A minibinder against an AsnC family transcriptional regulator

A phenylalanine on one of the target's helices is the most distinctive residue of this site, a large aromatic ring in a region of mixed helix, strand and loop. The target is an AsnC family transcriptional regulator from Oscillospiraceae, possibly a single domain of it, and the binder has 84 residues.

Target sequence: MEQLLKILENNARLPVEDIAAMLGKSPAEVSAMMDLARAQGLIKGYKTLVDWEKAGVDRVEAVIELHVSPKKSRGFDEIANTIASFDEVESVLLMSGGYDLQLVIKGKTFQEIALFVAKRLSPLDDVLSTATHFVLRTYKREGKLYQMDEIDERELL

Starting binder: GGRRRRRRRRPRRRIRRQMIKALREFLDIQSKKGDSNDDEFAALQLQALNLLEQLEEIDDEDEEIKLMIEATKVISKLIDAIAQ

Predicted complex (target, then binder):
């Protein structure tokens, strides 16, 4: 199971026959293992990593630091799950250190992010403060490089 | 063709265009929103104006990145001030 999950994490688009060869198992055994992993929630889903800058699509991404005051011994789960329910929110993490929750949010414009912070995050009873940090450039995400095209070195010689 | 270096040949980032648009829109917000920080908001708008003018004229990629970092700091403070 662990080796299957590592293979899929690196490339989820491999044919089941190739995965089976790598594991020394039949394709039917691998298919059953994948079905079980999904049913047990070991596999949460699949996502394509897109370079929206190269695609010519407007996209603004922000990392938001939250200080929260969880009510009544519920801990952070209630406020984190509420925030996680918002479609704009790509990530919610409980943090050790100087703030409680880290969010990653997306929008088409800075104004959409401003409205999200002002209208949906700040009014939540448990949210004490926000600090918004915009992503200016993505170099690497989920192990994949997002660099622009390299200059052809042969043109220098 | 000219010699392409990774930094020198990059298209202008779409985030730069969005940032310039955002700075202009924040400059249009009236300072009379009734909070105790009207002077702070006006100072942030003055910083935004200065950064907008520099971003529109800058041609050096490394200096542009530095200006964009400063502009995002001002935009972040403006967002947080409006959210209060």
């Amino acid at each position: 199971m662990e080796q299957l999950l590592k293979i899929l994490e690196n490339n989820a688009r491999l044919p089941v026959e190739d995965i089976a060869a790598m594991l020394g198992k039949s394709p039917a055994e691998v298919s059953a293992m994948m079905d079980l992993a999904r049913a047990q929630g070991l596999i949460k889903g699949y996502k394509t990593l897109v370079d929206w800058e190269k695609a010519g699509v407007d996209r603004v991404e922000a990392v938001i630091e939250l200080h929260v005051s969880p009510k009544k011994s519920r801990g952070f789960d209630e406020i984190a799950n509420t925030i996680a329910s918002f479609d704009e929110v790509e990530s919610v993490l409980l943090m050790s250190g100087g703030y409680d929750l880290q969010l990653v949010i997306k929008g088409k414009t800075f104004q959409e992010i401003a409205l999200f912070v002002a209208k949906r995050l700040s009014p939540l009873d448990d949210v004490l403060s926000t600090a918004t940090h915009f992503v200016l450039r993505t170099y690497k995400r989920e192990g994949k490089l997002y660099q622009m095209d390299e200059i052809d070195e042969r043109e220098l010689l | 063709g000219g010699r392409r270096r990774r930094r020198r040949r990059r298209p202008r980032r779409r985030i730069r265009r969005q940032m310039i648009k955002a700075l202009r829109e924040f400059l249009d917000i009236q300072s009379k929103k009734g909070d105790s920080n009207d002077d702070e908001f006006a100072a942030l708008q003055l910083q935004a104006l200065n950064l907008l003018e520099q971003l529109e004229e800058i041609d050096d990629e490394d200096e542009e990145i530095k200006l964009m970092i400063e502009a995002t700091k001002v935009i972040s403070k403006l967002i947080d001030a409006i959210a209060q």

That ring is the target's Phe110. The site also includes the strand residue Phe134 and loops carrying Asp58, Leu136 and Arg137. All structures and binding effects here are computed, and none is measured in a laboratory. Each mutant is made from, and compared with, the best design so far, called the reference. Mutations are always in the binder. The first reference is the starting design, which the prediction cannot place on the target with confidence.

1. With glutamine in place of Arg6, tyrosine in place of Arg13 and leucine in place of Ile15, predicted binding is unchanged. Leu15, in the binder's first helix, lies against the target's Phe110 and Leu136, while the two loop residues find no lasting partner. This nonpolar contact brings no clear gain, and the starting design remains the reference.

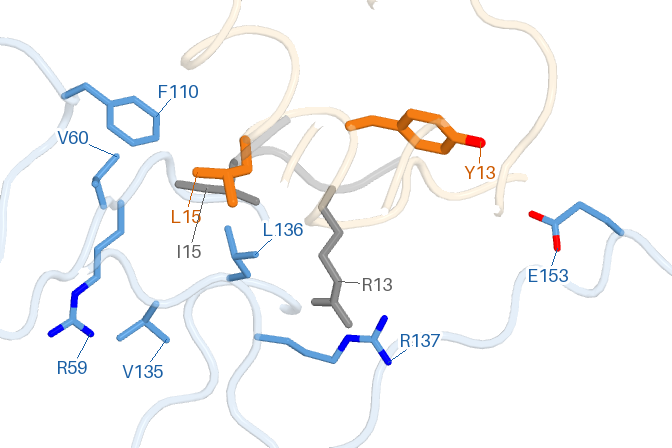
Leucine in place of Ile15 and tyrosine in place of Arg13, with the target's Phe110, Leu136 and Arg137; old side chains are gray, new ones orange and target residues blue. In every panel, a dashed line is a polar contact in that particular model; the text follows the consensus of the predictions, so the two can differ.

2. Histidine in place of Arg8, leucine in place of Met19 and glutamine in place of Ile65 are together predicted to improve binding. The binder now has a defined position, with Leu19 of the first helix against the target's Phe110. Gln65, in the third helix, only grazes the target's Arg137 and Tyr139, and His8 has no stable contact. Leucine against an aromatic ring is a plausible source of the gain, though no mutant isolates it. This becomes the reference.

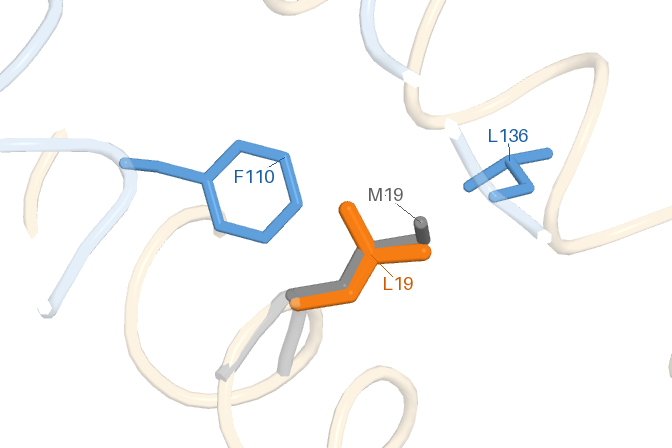
Leucine in place of Met19, with the target's Phe110 and Leu136.

3. Phenylalanine in place of Arg5, glycine in place of Leu19 and tryptophan in place of Asp80 are predicted to be damaging. The binder no longer settles reliably on the target. Glycine removes the side chain that met the target's Phe110 and tends to loosen a helix, while tryptophan puts a bulky ring where Asp80 hydrogen-bonded to the target's Thr130. Either could be responsible, and the mutant is dropped.

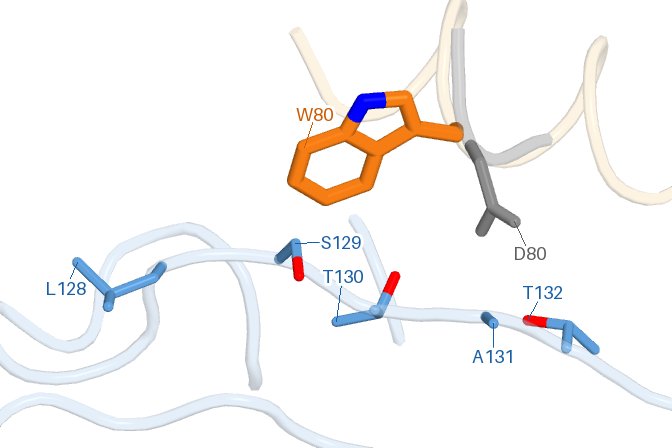
Tryptophan in place of Asp80, with the target's Thr130 and Thr132.

4. Asparagine in place of Gly2, glutamate in place of Arg13 and tryptophan in place of Ile15 are predicted to be tolerated. Arg13 donated a hydrogen bond to the backbone of the target's Leu136 but also lay against the like-charged Arg137; glutamate does neither. Trp15 extends the contact from the target's Phe110 to Leu136, and position 2 stays free. The binder shifts, and gains and losses seem to cancel, so the reference stands.

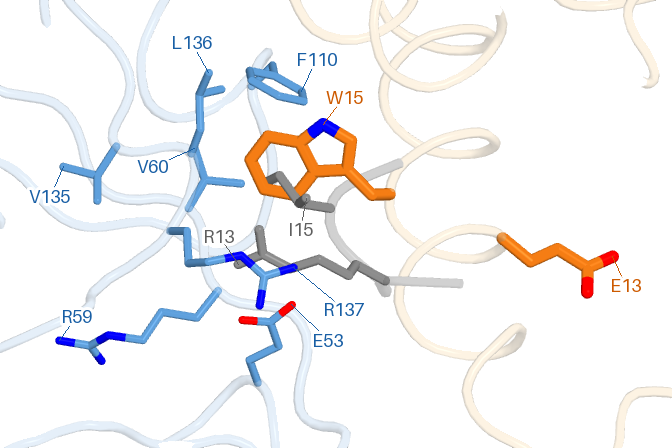
Tryptophan in place of Ile15 and glutamate in place of Arg13, with the target's Phe110, Leu136 and Arg137.

5. The next mutant has glutamate in place of Gln65, phenylalanine in place of Ile75 and lysine in place of Ala83, and predicted binding is unchanged. In the third helix, Phe75 reaches both Phe110 and Phe134 of the target, where isoleucine met only Phe134. Glu65 remains marginal, and Lys83 gives up alanine's faint contacts. The binder again moves, and the extra aromatic contact yields no net benefit. Nothing is kept.

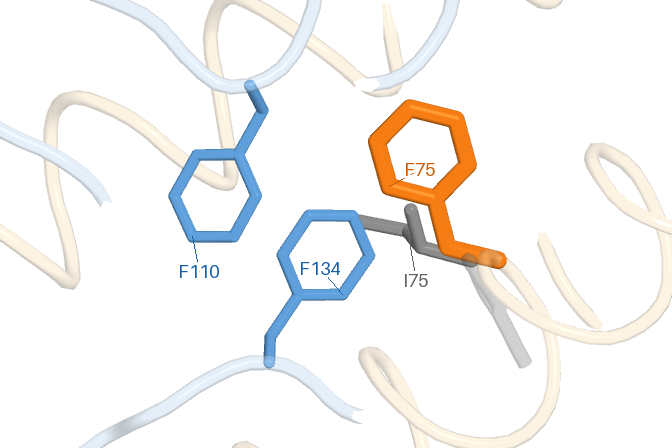
Phenylalanine in place of Ile75, with the target's Phe110 and Phe134.

6. Phenylalanine in place of Arg4, lysine in place of Arg14 and asparagine in place of Gln18 leave predicted binding unchanged. Arg14, in the first helix, formed a salt bridge with the target's Asp58 and hydrogen bonds to Glu53 and Gly56; lysine merely rests on Gly56. Asn18 leaves Asp58, stays on Phe110 and bonds to the target's Lys108 backbone, while Phe4 is unengaged. A new salt bridge from the binder's Arg13 to Glu53 may compensate. The reference stays.

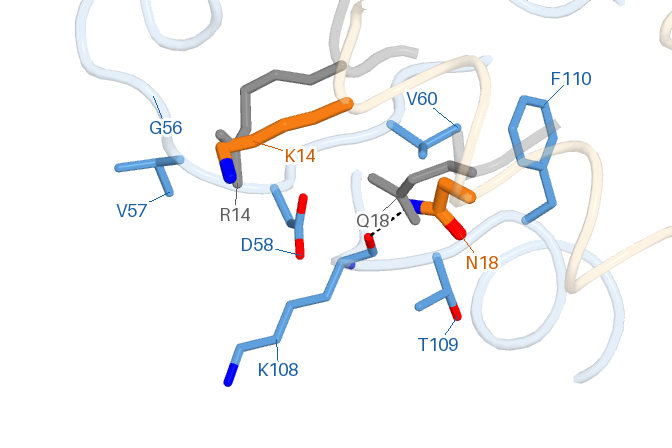
Asparagine in place of Gln18 and lysine in place of Arg14, with the target's Gly56, Asp58, Lys108 and Phe110.

7. With glutamine in place of Arg7 and methionine in place of Gln65, predicted binding is unchanged. Met65 trades a glancing approach to the target's Arg137 and Tyr139 for a nonpolar contact with Leu136, but the binder's Arg13 loses its hydrogen bond to that residue's backbone. Position 7 has no steady partner either way. Neither mutation is retained.

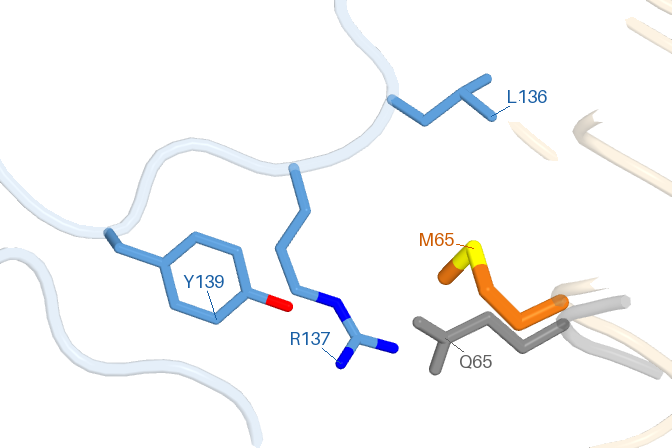
Methionine in place of Gln65, with the target's Leu136, Arg137 and Tyr139.

8. Phenylalanine in place of His8, tyrosine in place of Leu19 and methionine in place of Glu25 are predicted to impair binding. No dependable placement remains. Methionine cannot reproduce the hydrogen bond from Glu25, in the first helix, to the target's Gln111, and tyrosine may be too large for leucine's place beside Phe110. Both mutants that replace Leu19 fare worse, although each carries other mutations. This one is also discarded.

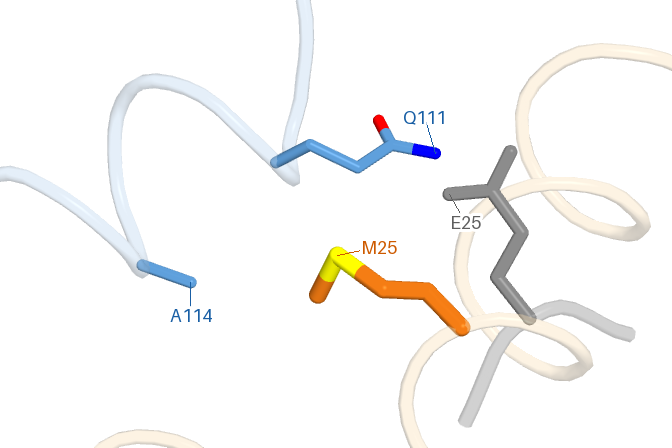
Methionine in place of Glu25, with the target's Gln111 and Ala114.

9. Glutamine in place of His8 and leucine in place of Ile82 are predicted to be tolerated. Neither the loop position nor the one near the end of the third helix touches the target consistently, before or after, which fits the neutral result. The reference is kept.

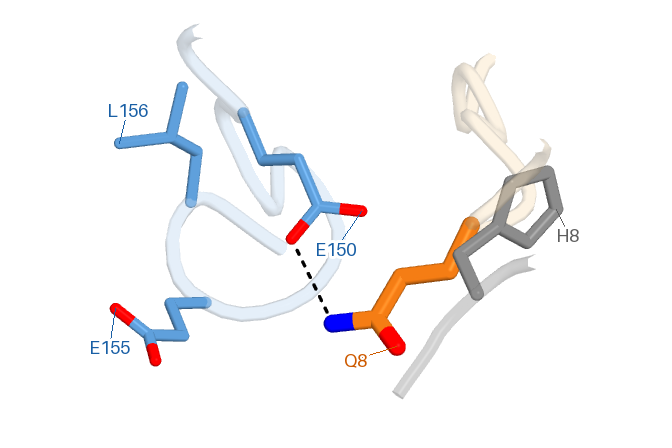
Glutamine in place of His8, with the target's Glu150, Glu155 and Leu156.

10. Given asparagine in place of Arg14 and lysine in place of Asp80, predicted binding is unchanged. The short Asn14 only brushes the target's Val57 and Asp58, and Lys80 lacks the hydrogen bond to the target's Thr130. As in mutant 6, the binder's Arg13 picks up a salt bridge with the target's Glu53. These polar contacts appear replaceable, and the reference stands.

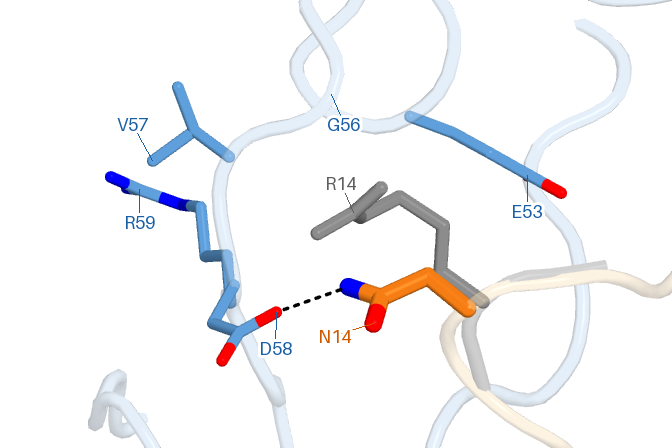
Asparagine in place of Arg14, with the target's Glu53, Gly56, Val57 and Asp58.

11. With glutamine in place of Arg6, serine in place of Arg13 and leucine in place of Ile79, predicted binding is reduced. The binder's position becomes uncertain. Ile79, in the third helix, fitted against the target's Ala114, Val117 and Phe134, and leucine's different branching may suit that space poorly. Since Gln6 and the loss of Arg13 both appear in earlier neutral mutants, position 79 is the likeliest cause, though unproven. The mutant is set aside.

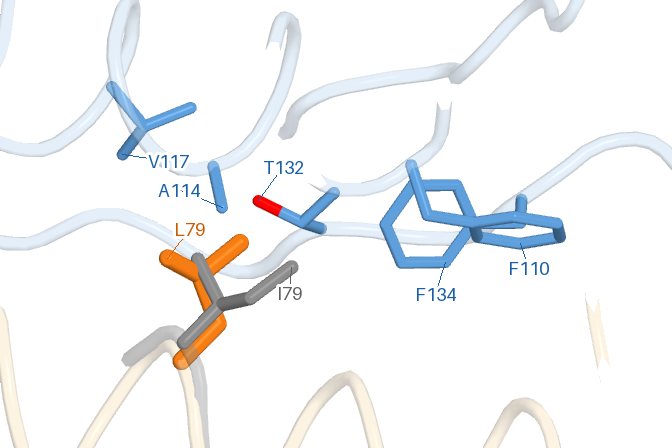
Leucine in place of Ile79, with the target's Ala114, Val117 and Phe134.

12. Alanine in place of Arg4, glutamine in place of Arg7 and leucine in place of Gln65 leave predicted binding unchanged. The loop positions remain unengaged, and Leu65 just skims the target's Leu136 and Arg137. Polar, acidic and nonpolar residues at 65 now give similar results, as befits the rim of an interface. Nothing is carried forward.

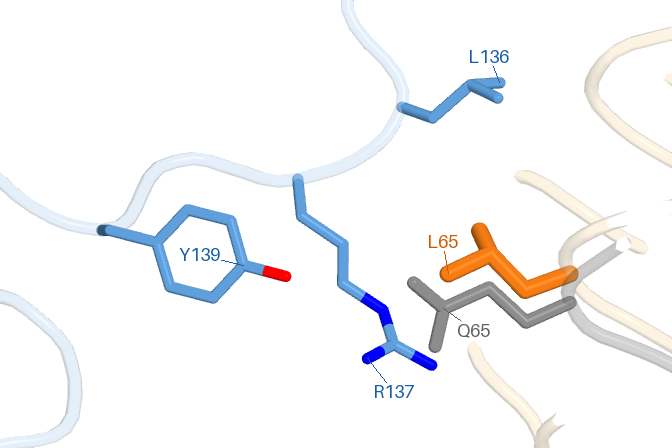
Leucine in place of Gln65, with the target's Leu136, Arg137 and Tyr139.

13. Methionine in place of each of Arg5, Arg6 and Ile75 is predicted to be tolerated. Met75 preserves isoleucine's contact with the target's Phe134, and the loop methionines find no partner. Position 75 seems to accept nonpolar side chains of several shapes. The reference is still mutant 2.

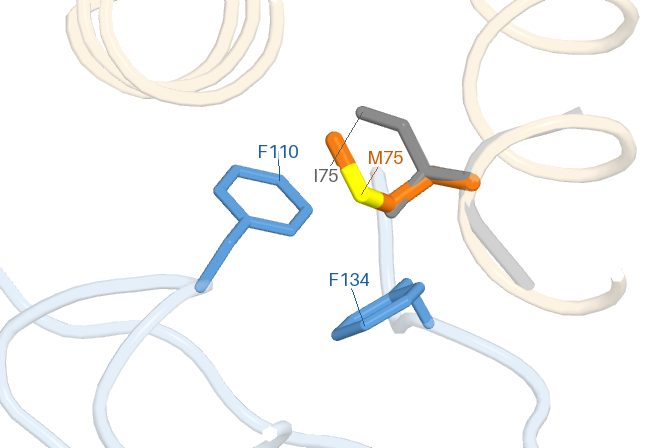
Methionine in place of Ile75, with the target's Phe110 and Phe134.

14. With glutamine in place of Arg7, methionine in place of Gln18 and leucine in place of Ala81, predicted binding is improved. Met18 keeps glutamine's contacts with the target's Asp58 and Phe110 and also reaches Val60, plausibly because a flexible nonpolar chain suits the valine and the ring. Gln7 and Leu81 have no steady contact, although Leu81 could act through the binder's own fold. All three enter the new reference.

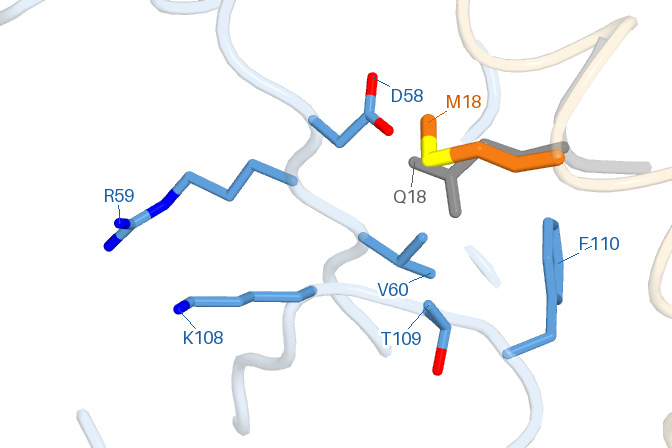
Methionine in place of Gln18, with the target's Asp58, Val60 and Phe110.

15. Lysine in place of Arg14, proline in place of Glu25 and serine in place of Ala83 are predicted to impair binding severely. The binder loses its defined placement. Proline removes the hydrogen bond to the target's Gln111 and, lacking a backbone NH, probably disrupts the first helix. It is a stronger suspect than Lys14, tolerated in mutant 6, or the small change at the lightly engaged position 83. The mutant is rejected.

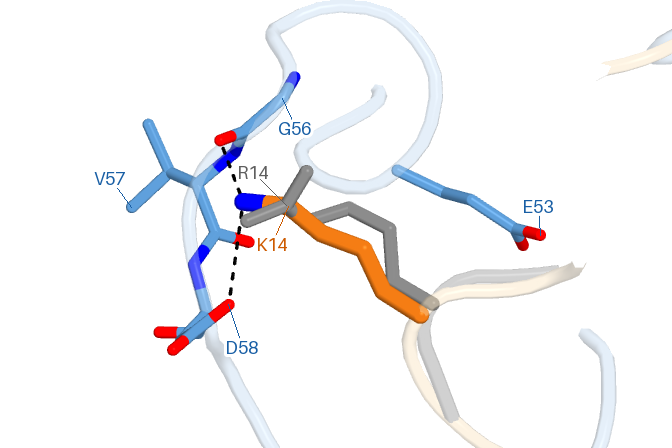
Lysine in place of Arg14, with the target's Glu53, Gly56 and Asp58.

16. Glycine in place of Ala22, leucine in place of Ile82 and serine in place of Ala83 are predicted to be advantageous. Ser83 hydrogen-bonds to the target's Ser122, which alanine only grazed, and Leu82, like isoleucine, just reaches Ala118. Gly22 gives up a contact with the target's Phe110 but may let the first helix settle differently, as the binder's Phe26 now meets Ala114. The gain, which no single mutation can claim, comes despite lost hydrogen bonds from the binder's Glu25 and Asp80. This is the new reference.

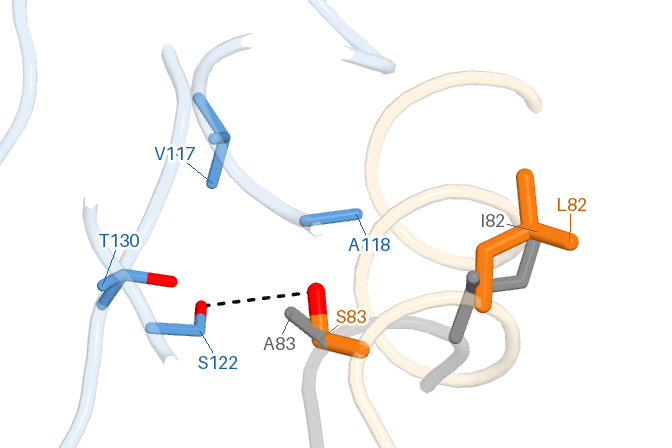
Serine in place of Ala83 and leucine in place of Ile82, with the target's Val117, Ala118 and Ser122.

17. With isoleucine in place of Phe26 and alanine in place of Thr72, predicted binding is improved. Phe26 touched only the target's Ala114, whereas Ile26 also meets Phe110 and Gln111, and the binder's Ile29 now reaches Gln111 and Leu115. Ala72 retains threonine's contacts with the target's Phe134 and Leu136 without a hydroxyl to bury. Smaller side chains seem to allow a closer fit, even though Met18 loses touch with the target's Val60. Both mutations are carried forward.

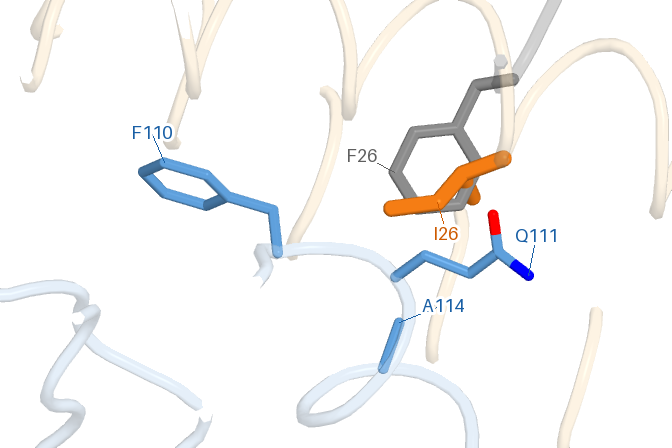
Isoleucine in place of Phe26, with the target's Phe110, Gln111 and Ala114.

18. With glutamine in place of Met18, phenylalanine in place of Ile26 and serine in place of Asp80, predicted binding is sharply reduced. Phe26 again reaches only the target's Ala114, and the binder's Ile29 loses Gln111. Gln18 hydrogen-bonds to the target's Asp58, but the salt bridge from the binder's Arg17 to that aspartate disappears. Ser80 forfeits only a faint contact with Thr130. The two reversions probably account for the loss, in unknown shares, and the reference stands.

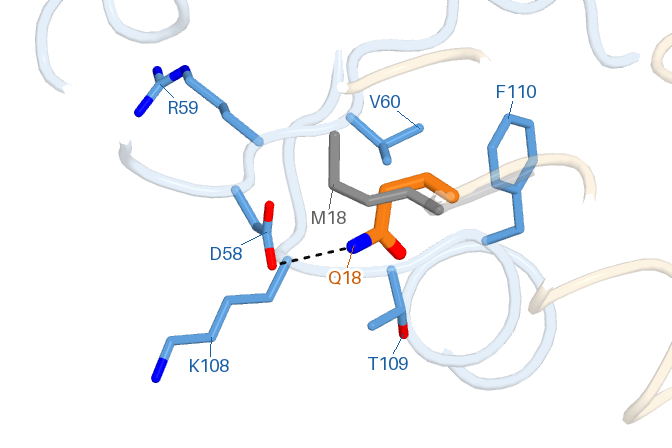
Glutamine in place of Met18, with the target's Asp58, Val60 and Phe110.

The best design overall is mutant 17, which combines the mutations of mutants 2, 14, 16 and 17. It has a confidently modelled interface and far better predicted binding than the start.

Final binder: GGRRRRQHRRPRRRIRRMLIKGLREILDIQSKKGDSNDDEFAALQLQALNLLEQLEEIDDEDEEQKLMIEAAKVISKLIDLLSQ

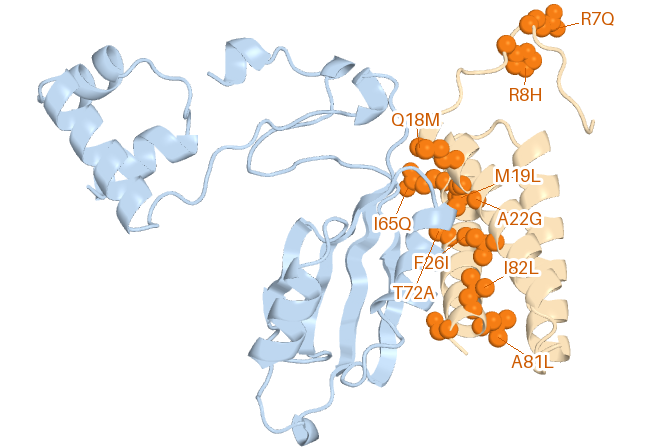
The final complex, with the target pale blue, the binder pale orange and side chains that differ from the start shown as orange spheres.

The predictions favor two binder helices covering the nonpolar surface around the target's Phe110 and Phe134. From the first helix, Ile15, Met18, Leu19 and Ile26 surround Phe110, with Ile29 extending to Gln111 and Leu115. Position 15 accepts even tryptophan, whereas the better designs have methionine at 18, leucine at 19 and a compact branched residue at 26. From the third helix, they favor a small residue at 72, a nonpolar one at 75 and isoleucine at 79, all against Phe134.

Polar residues belong at the edges. The binder's Arg13 pairs with the target's Glu53, and Arg14 and Arg17 with Asp58, while Ser76 bonds to the Thr132 backbone and Ser83 to Ser122. Of these, positions 13, 14 and 83 tolerate other residues, and position 65 and the early loop show little preference. The changes to avoid, each seen only alongside others, are glycine or tyrosine at 19, proline within the first helix, leucine at 79, and a joint return to glutamine at 18 and phenylalanine at 26.